Mutational analysis of a minibinder against a nuclear transport factor 2 family protein

The starting design was a helical minibinder of 74 residues that laid its second and third helices across the β-strands of its target, a nuclear transport factor 2 family protein from Massilia. All structures and effects on binding described here were computed, not measured.

Target sequence: MKGLTSIAALIAAKFLAAQFLAAPPVAAQPVRAATPAVRPPTESAVAAGSETHAAFLALERQRASAILRRDIPALRALMDRHYYHVDSRGRARSKAELLSALERDDFRYRVYDIESAEVRLLDRGSAAVVTGTFRTQQASGEAKPFRGRYVRVWTHQPDGWKTTFNQSTEIRPAQAGCPCD

Starting binder sequence: DLLDESDLDGKSNEERIELIKKQFKGIIEKAPEEDKEGAAKQSDFNLNLLKDGEYENVMFEAILLIIKNAVQSQ

The two are predicted to dock like this:
Amino acid sequence: MKGLTSIAALIAAKFLAAQFLAAPPVAAQPVRAATPAVRPPTESAVAAGSETHAAFLALERQRASAILRRDIPALRALMDRHYYHVDSRGRARSKAELLSALERDDFRYRVYDIESAEVRLLDRGSAAVVTGTFRTQQASGEAKPFRGRYVRVWTHQPDGWKTTFNQSTEIRPAQAGCPCD
Amino acid sequence: DLLDESDLDGKSNEERIELIKKQFKGIIEKAPEEDKEGAAKQSDFNLNLLKDGEYENVMFEAILLIIKNAVQSQ
Repeated sequence: MKGLTSIAALIAAKFLAAQFLAAPPVAAQPVRAATPAVRPPTESAVAAGSETHAAFLALERQRASAILRRDIPALRALMDRHYYHVDSRGRARSKAELLSALERDDFRYRVYDIESAEVRLLDRGSAAVVTGTFRTQQASGEAKPFRGRYVRVWTHQPDGWKTTFNQSTEIRPAQAGCPCD
Repeated sequence: DLLDESDLDGKSNEERIELIKKQFKGIIEKAPEEDKEGAAKQSDFNLNLLKDGEYENVMFEAILLIIKNAVQSQ
């Protein structure tokens, strides 16, 4: 049943599957009170206006360009020190683990396209959740194109916007087109 | 019947976590049998992010969107 190499890669493309042993980055997470306490109501997300939407779409495309160019310093500069990354296969990585994997791996993207961005601002505009669709294809001649949805968190820090969290979900091709399926 | 942020307004963090837990329970119940264990572990991971994070408000919003993405990808 478990050809873990191939099946785990496909199952891990669903964010709901196979995130065994993933540890959140722990080095500087603040400790919260363990007891349940009533907190003030969460500030509601505010949909961004057109100028803010364009700015975050540009940030997302800047990140995608750094990945395409394998520009590790540029990518590092966009990431919070406690950045946490969950890919579409459910594999969780810290900032250091993700950057190391990109440096070691021999794969390259031929396509990394941010198709859309919807921006929700929180914390008086100092935090944002960006969601949308994206499309990738590795440069390998046999690589299939991939399309997914992303959720990425950004915070405004003294030296600019930094992403703190990513989780993506694969959009599978329609298993279609037989009515009896 | 996806949650949105208005469903969380005025609720304590404990109440919000319970609503989100219900959503993940529904996702797990609808998942194919071979995927249920993985879906349960993913649910536990995301719920634990909510308990201890300094960024609780933004992580609630992110997790609502993650749930939406999971349902739409089914």

On binder helix 2, F45 rested against target Y84 and V86, and L49 against target F165. On helix 3, V58 met target A127, V129 and V153, M59 met target F165, L65 met target V129 and T131, and I66 met target V151, F165 and Q167. Binder E61 lay along target L122 and V129 and formed a salt bridge with target R120. Toward the end of that helix, N69 contacted target R149 and T169, and Q72 hydrogen-bonded to target R149. Each variant was made from, and compared with, the best design at that point, called the working design.

The first variant carried E54L in a binder loop, and it was predicted to stick to the target about as before. The glutamate had no persistent partner. The leucine reached target I11 in a shifted pose, and binder F45 gained target F165, but these added nonpolar contacts brought no clear advantage. The mutation was not kept.

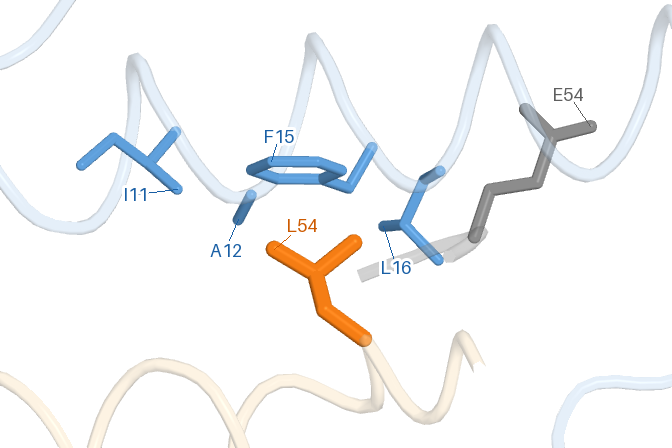
Binder E54L near target I11, A12, F15 and L16, with the old binder laid onto the new pose, the old side chain in gray, the new one in orange and target residues in blue. Only one of the repeated predictions is pictured each time, with dashes for its possible hydrogen bonds; only those that persist from model to model count as bonds in the text.

Model output for I66R, in helix 3, indicated severely impaired binding. The isoleucine had sat against target V151, F165 and Q167, whereas the arginine variant could not be placed reliably. A long, charged side chain probably fitted poorly on this largely nonpolar patch, and I66 was retained.

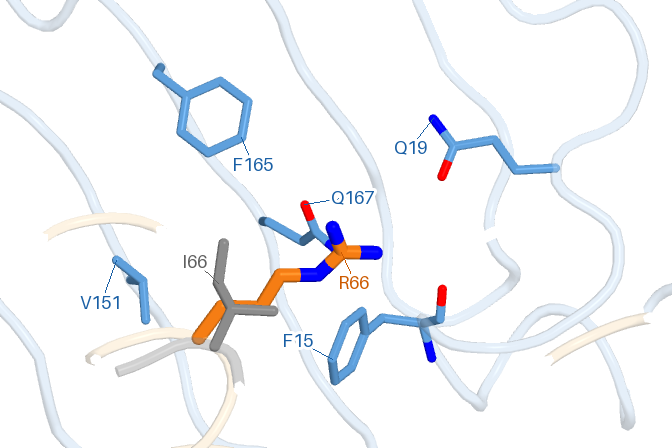
Binder I66R laid onto the earlier pose, near target V151, F165 and Q167.

With V58Q, also in helix 3, the modelled complex seemed far more loosely bound. Valine had covered target A127, V129 and V153, and glutamine gave no dependable arrangement. Those target side chains offer an amide no hydrogen bonds to replace the ones it makes with water, which may explain the loss. The variant was discarded.

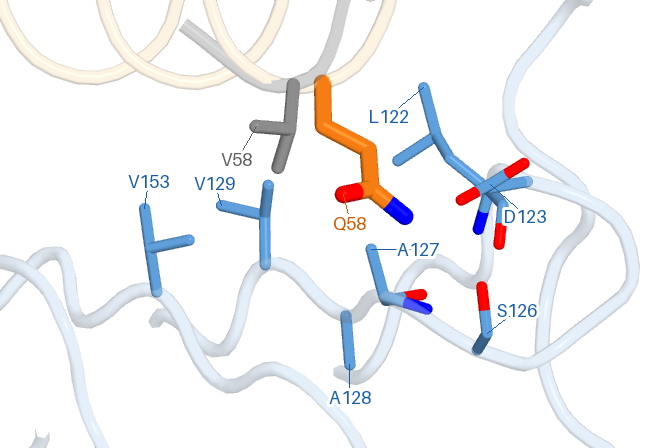
Binder V58Q laid onto the earlier pose, near target L122, A127, V129 and V153.

The helix 3 mutation L65Y was predicted to make the binder stick much less tightly. Leucine had contacted target V129 and T131, but with tyrosine the binding mode became uncertain. The rigid aromatic ring was plausibly too bulky for the space between helix and strands, and leucine stayed.

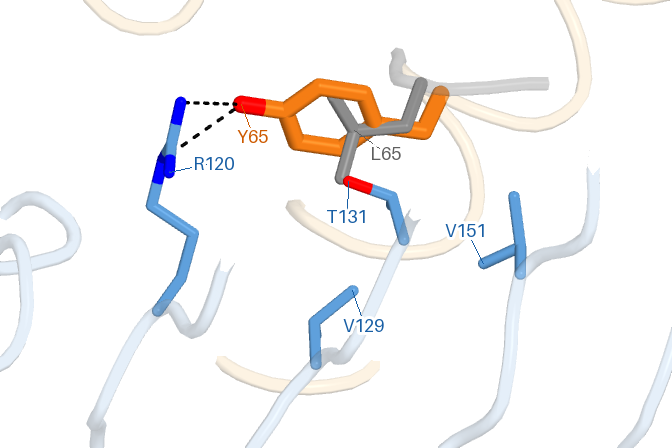
Binder L65Y with target R120, V129, T131 and V151.

For the loop mutation E54D, the model indicated essentially unaltered binding. The pose moved, but neither acidic side chain held a lasting target contact. Together with E54L, this suggested that position 54 contributed little, and the working design was unchanged.

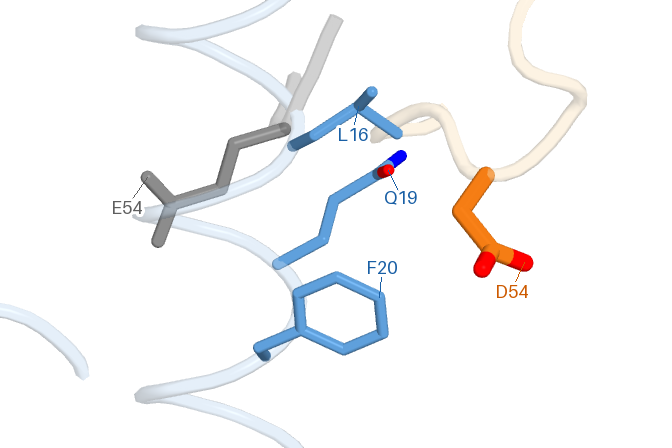
Binder E54D near target L16, Q19 and F20, with the old binder laid onto the new pose.

With Q42H, in helix 2, the computed complex seemed about as tightly bound. Glutamine had only grazed target Q167, and histidine hydrogen-bonded to it. In the adjusted pose, binder N46 also bonded to target Q167, and binder Q72 leaned on target R149. New hydrogen bonds may do little more than repay the cost of removing water from polar groups. Q42H was not carried forward.

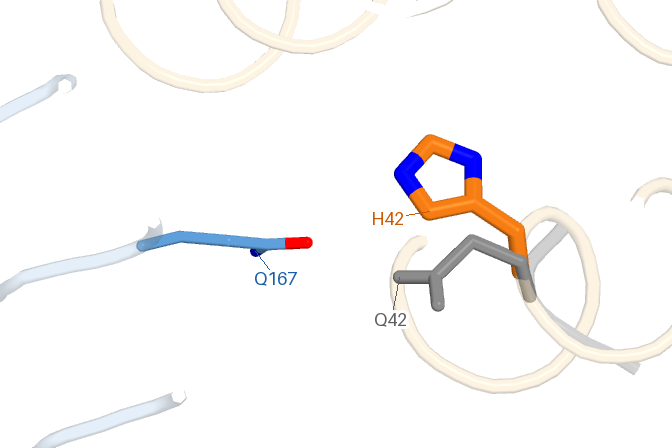
Binder Q42H beside target Q167, with the old binder laid onto the new pose.

L65A, in helix 3, was expected to leave the binder sticking much as before. Where leucine had met target V129 and T131, alanine met target V151 in a shifted pose. The full bulk of leucine was apparently dispensable, so this site tolerated the small alanine far better than the large tyrosine. The working design kept L65.

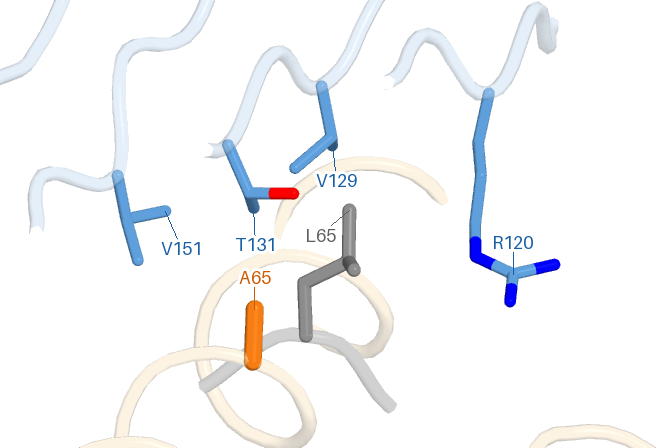
Binder L65A with target R120, V129, T131 and V151.

Model output for K21E, in helix 1, indicated improved binding. Neither lysine nor glutamate steadily touched the target, so local contacts did not explain the result. The pose changed, however, and binder D35 gained a salt bridge with R172 in a target loop. The charge reversal may have acted at a distance, making the binder more complementary to an arginine-rich site. This variant became the working design.

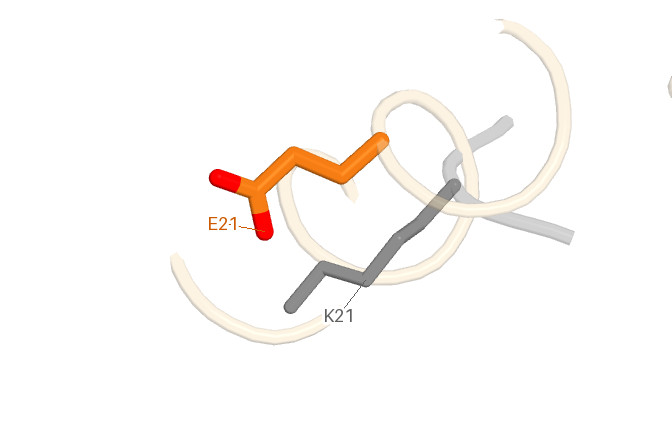
Binder K21E, with no target residue close enough to be drawn.

With L65V, the predicted complex seemed far more loosely bound. In the working design, this helix 3 leucine lay against target R120, V129 and T131. Valine kept target T131 and gained V151 as the binder moved, but lost the others. Because alanine had been tolerated, albeit before K21E, reduced size alone was an unlikely cause. Valine branches next to the backbone, which may have crowded this spot or strained the helix. The mutation was rejected.

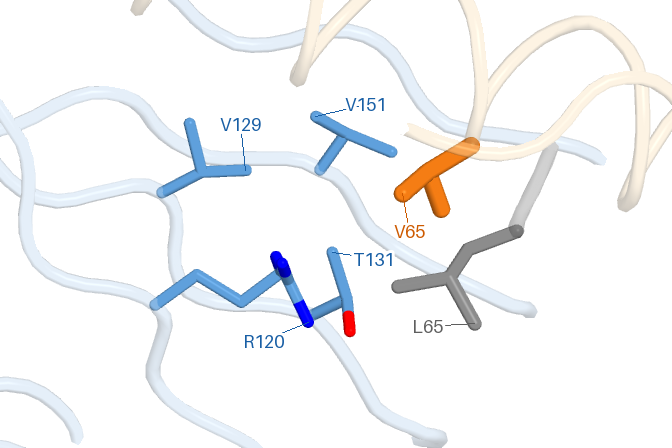
Binder L65V with target R120, V129, T131 and V151.

M59S, in helix 3, was predicted to make the binder hold the target much less tightly. Methionine had rested on target F165, and the serine variant found no well-defined placement. A short hydroxyl side chain presumably could not replace the flexible, nonpolar cover that methionine gave the aromatic ring. M59 was retained.

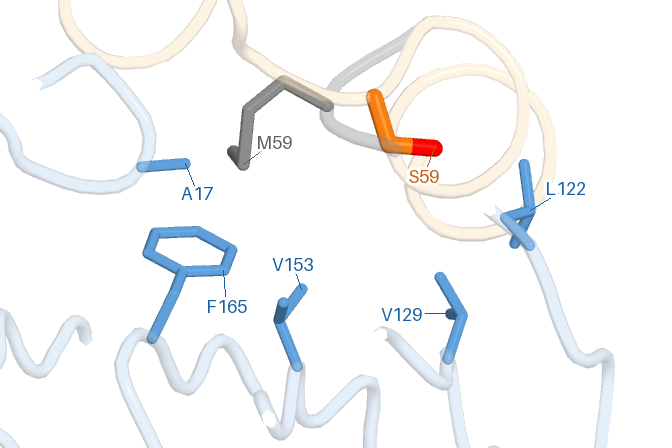
Binder M59S laid onto the earlier pose, near target V129, V153 and F165.

For G38S, in helix 2, the model indicated stronger binding. Glycine had scarcely reached R89 in a target loop, whereas serine settled against it. As the pose shifted, binder Q42 gained a hydrogen bond to the backbone of target D87 and a contact with target G90. Adding a side chain probably helped engage this loop, and replacing glycine may also have steadied the helix. G38S joined K21E in the working design.

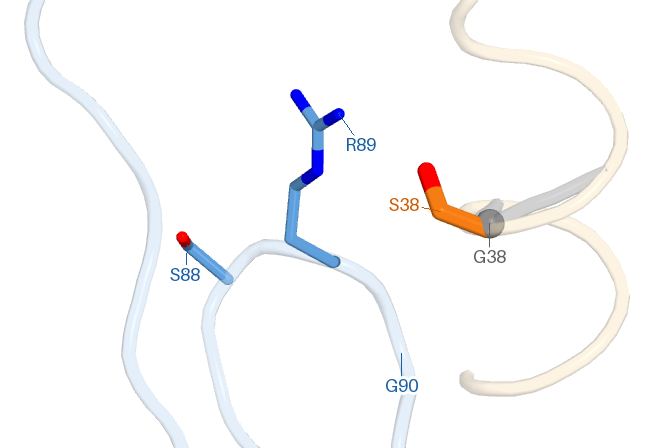
Binder G38S near target S88, R89 and G90, with the old binder laid onto the new pose.

With E61Q, in helix 3, the modelled complex seemed much more weakly held. Glutamate had paired with target R120 and lain along target L122 and V129, while glutamine kept only the L122 contact. The binder also moved, and its S38 and Q42 lost their hold on target D87, R89 and G90. Since glutamate and glutamine are nearly the same size, the negative charge was the likely requirement. E61 stayed.

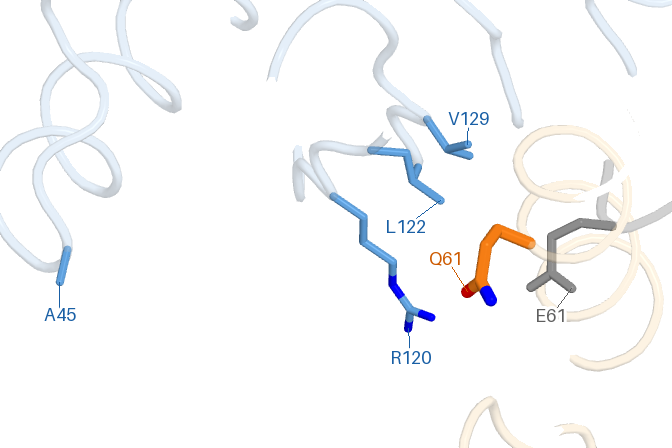
Binder E61Q with target R120, L122 and V129.

Together, Y55H in a loop and I66V in helix 3 were predicted to make the binder stick more tightly. Position 55 had no stable target contact before or after. Valine at 66 preserved the contacts with target V151, F165 and Q167, consistent with the nonpolar preference suggested by I66R. In the new pose, binder Q42 hydrogen-bonded to target Q167 and binder L65 gained target V129 and V151, while binder F45 lost target F165. The smaller valine may have let the helix reseat, but neither mutation was tested alone, so neither could be credited. Both were carried forward.

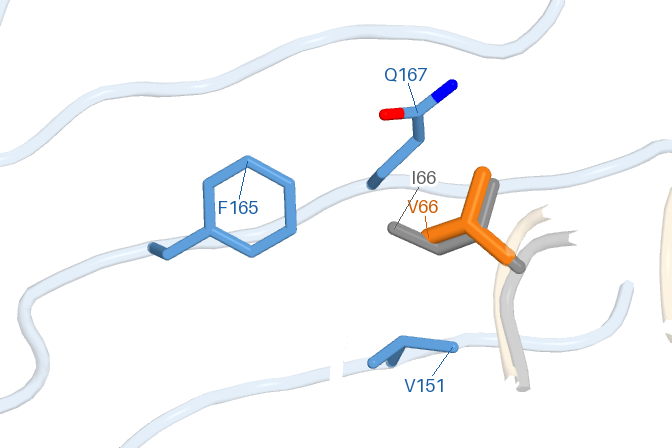
Binder I66V with target V151, F165 and Q167.

Model output for S38V, in helix 2, showed improved binding. Serine had by then both contacted target R89 and hydrogen-bonded to its backbone. Valine kept the contact without the bond, and the bond between binder Q42 and target Q167 also disappeared. The progression from glycine to serine to valine suggested that covering R89, perhaps along its aliphatic stem, mattered more than hydrogen bonding there. V38 entered the working design.

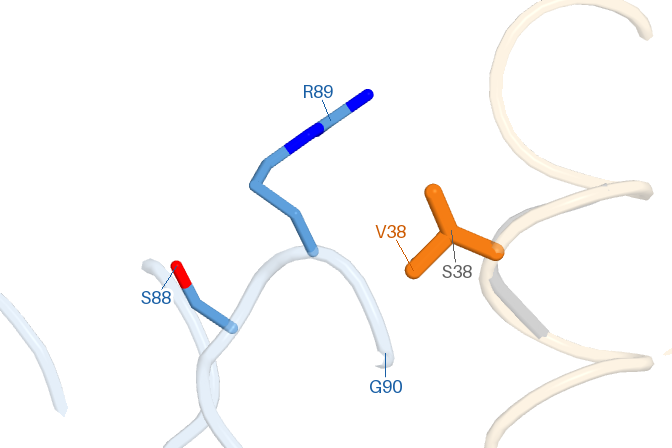
Binder S38V near target S88, R89 and G90, with the old binder laid onto the new pose.

With V58A, in helix 3, the computed complex seemed roughly as tightly bound. Valine had pressed on target A127 and V153, whereas alanine only brushed these and target L122, D123 and V129. The earlier loss with V58Q therefore probably reflected the polarity or length of glutamine more than the absence of valine. V58 was left in place.

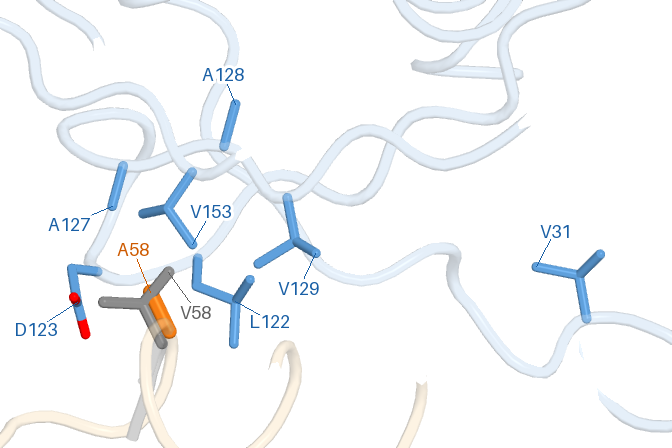
Binder V58A with target L122, D123, A127, V129 and V153.

The loop mutation H55Q was expected to leave the binder sticking about as well as before. Neither histidine nor glutamine engaged the target consistently, which suggested that histidine was not specifically needed. The mutation was not adopted.

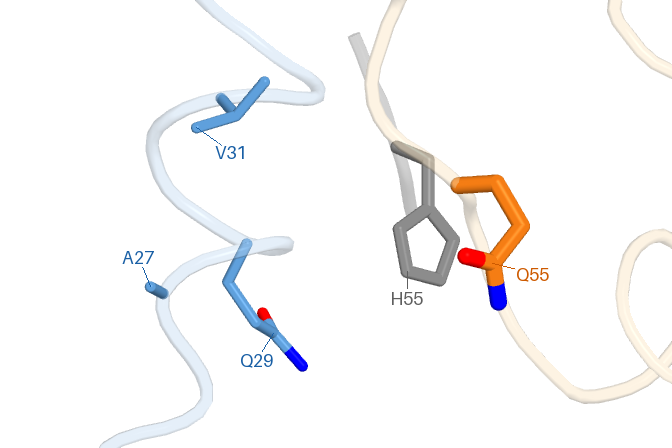
Binder H55Q near target A27, Q29 and V31.

For E56D in a loop combined with Q72M in helix 3, the model indicated little change in binding. Position 56 lacked a regular partner in either form. Binder Q72 had only skimmed target R149, while methionine lay against it and added a hydrogen bond involving the backbone. The pose shifted, bringing binder L2 onto target R120 and forming a hydrogen bond between the backbones of binder S73 and target R172. Meanwhile, binder V38 and Q42 lost target D87, R89 and G90. The gains apparently offset the losses on helix 2, although the separate effects of the mutations were unknown. Neither was kept.

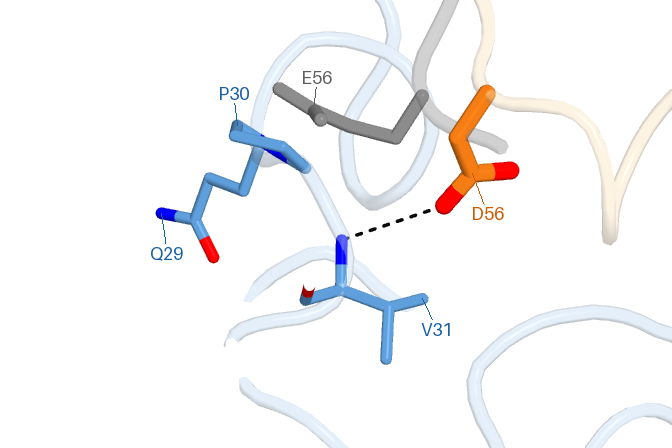
Binder E56D near target Q29, P30 and V31, with the old binder laid onto the new pose.

The best design overall carried K21E, G38V (reached through serine), Y55H and I66V. It was predicted to bind far better than the starting design, and its interface was modelled with confidence.

Final binder sequence: DLLDESDLDGKSNEERIELIEKQFKGIIEKAPEEDKEVAAKQSDFNLNLLKDGEHENVMFEAILLVIKNAVQSQ

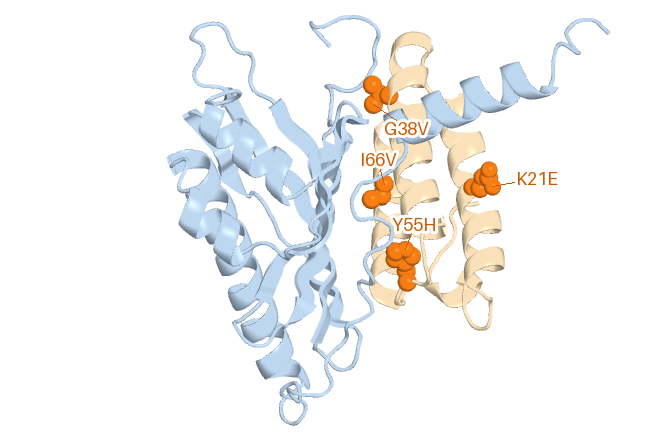
The whole final complex, with the target in pale blue, the binder in pale orange and the side chains changed by K21E, G38V, Y55H and I66V as orange spheres.

Overall, the predictions favored a binder whose helix 3 presented a nonpolar face, made of V58, M59, A62, I63, L65 and V66, to target V129, V151, V153 and F165. They supported valine or alanine at 58, methionine over serine at 59, leucine or alanine at 65, and valine or isoleucine at 66. Beside this face, they favored a negative charge at binder position 61 to pair with target R120.

On helix 2, the favored design covered target Y84 with F45 and L49 and placed valine at 38 against target R89. Binder D35, Q42 and N46 made polar links to target R172, the D87 backbone and Q167, respectively, although of these helix 2 positions only 38 and 42 were varied. Away from the interface, glutamate was preferred to lysine at binder position 21, while single mutations at loop positions 54 and 55 made little difference. The predictions argued against glutamine at 58, serine at 59, loss of the charge at 61, tyrosine or valine at 65, and arginine at 66. They also gave no support for assuming that an extra hydrogen bond or peripheral contact would by itself improve binding.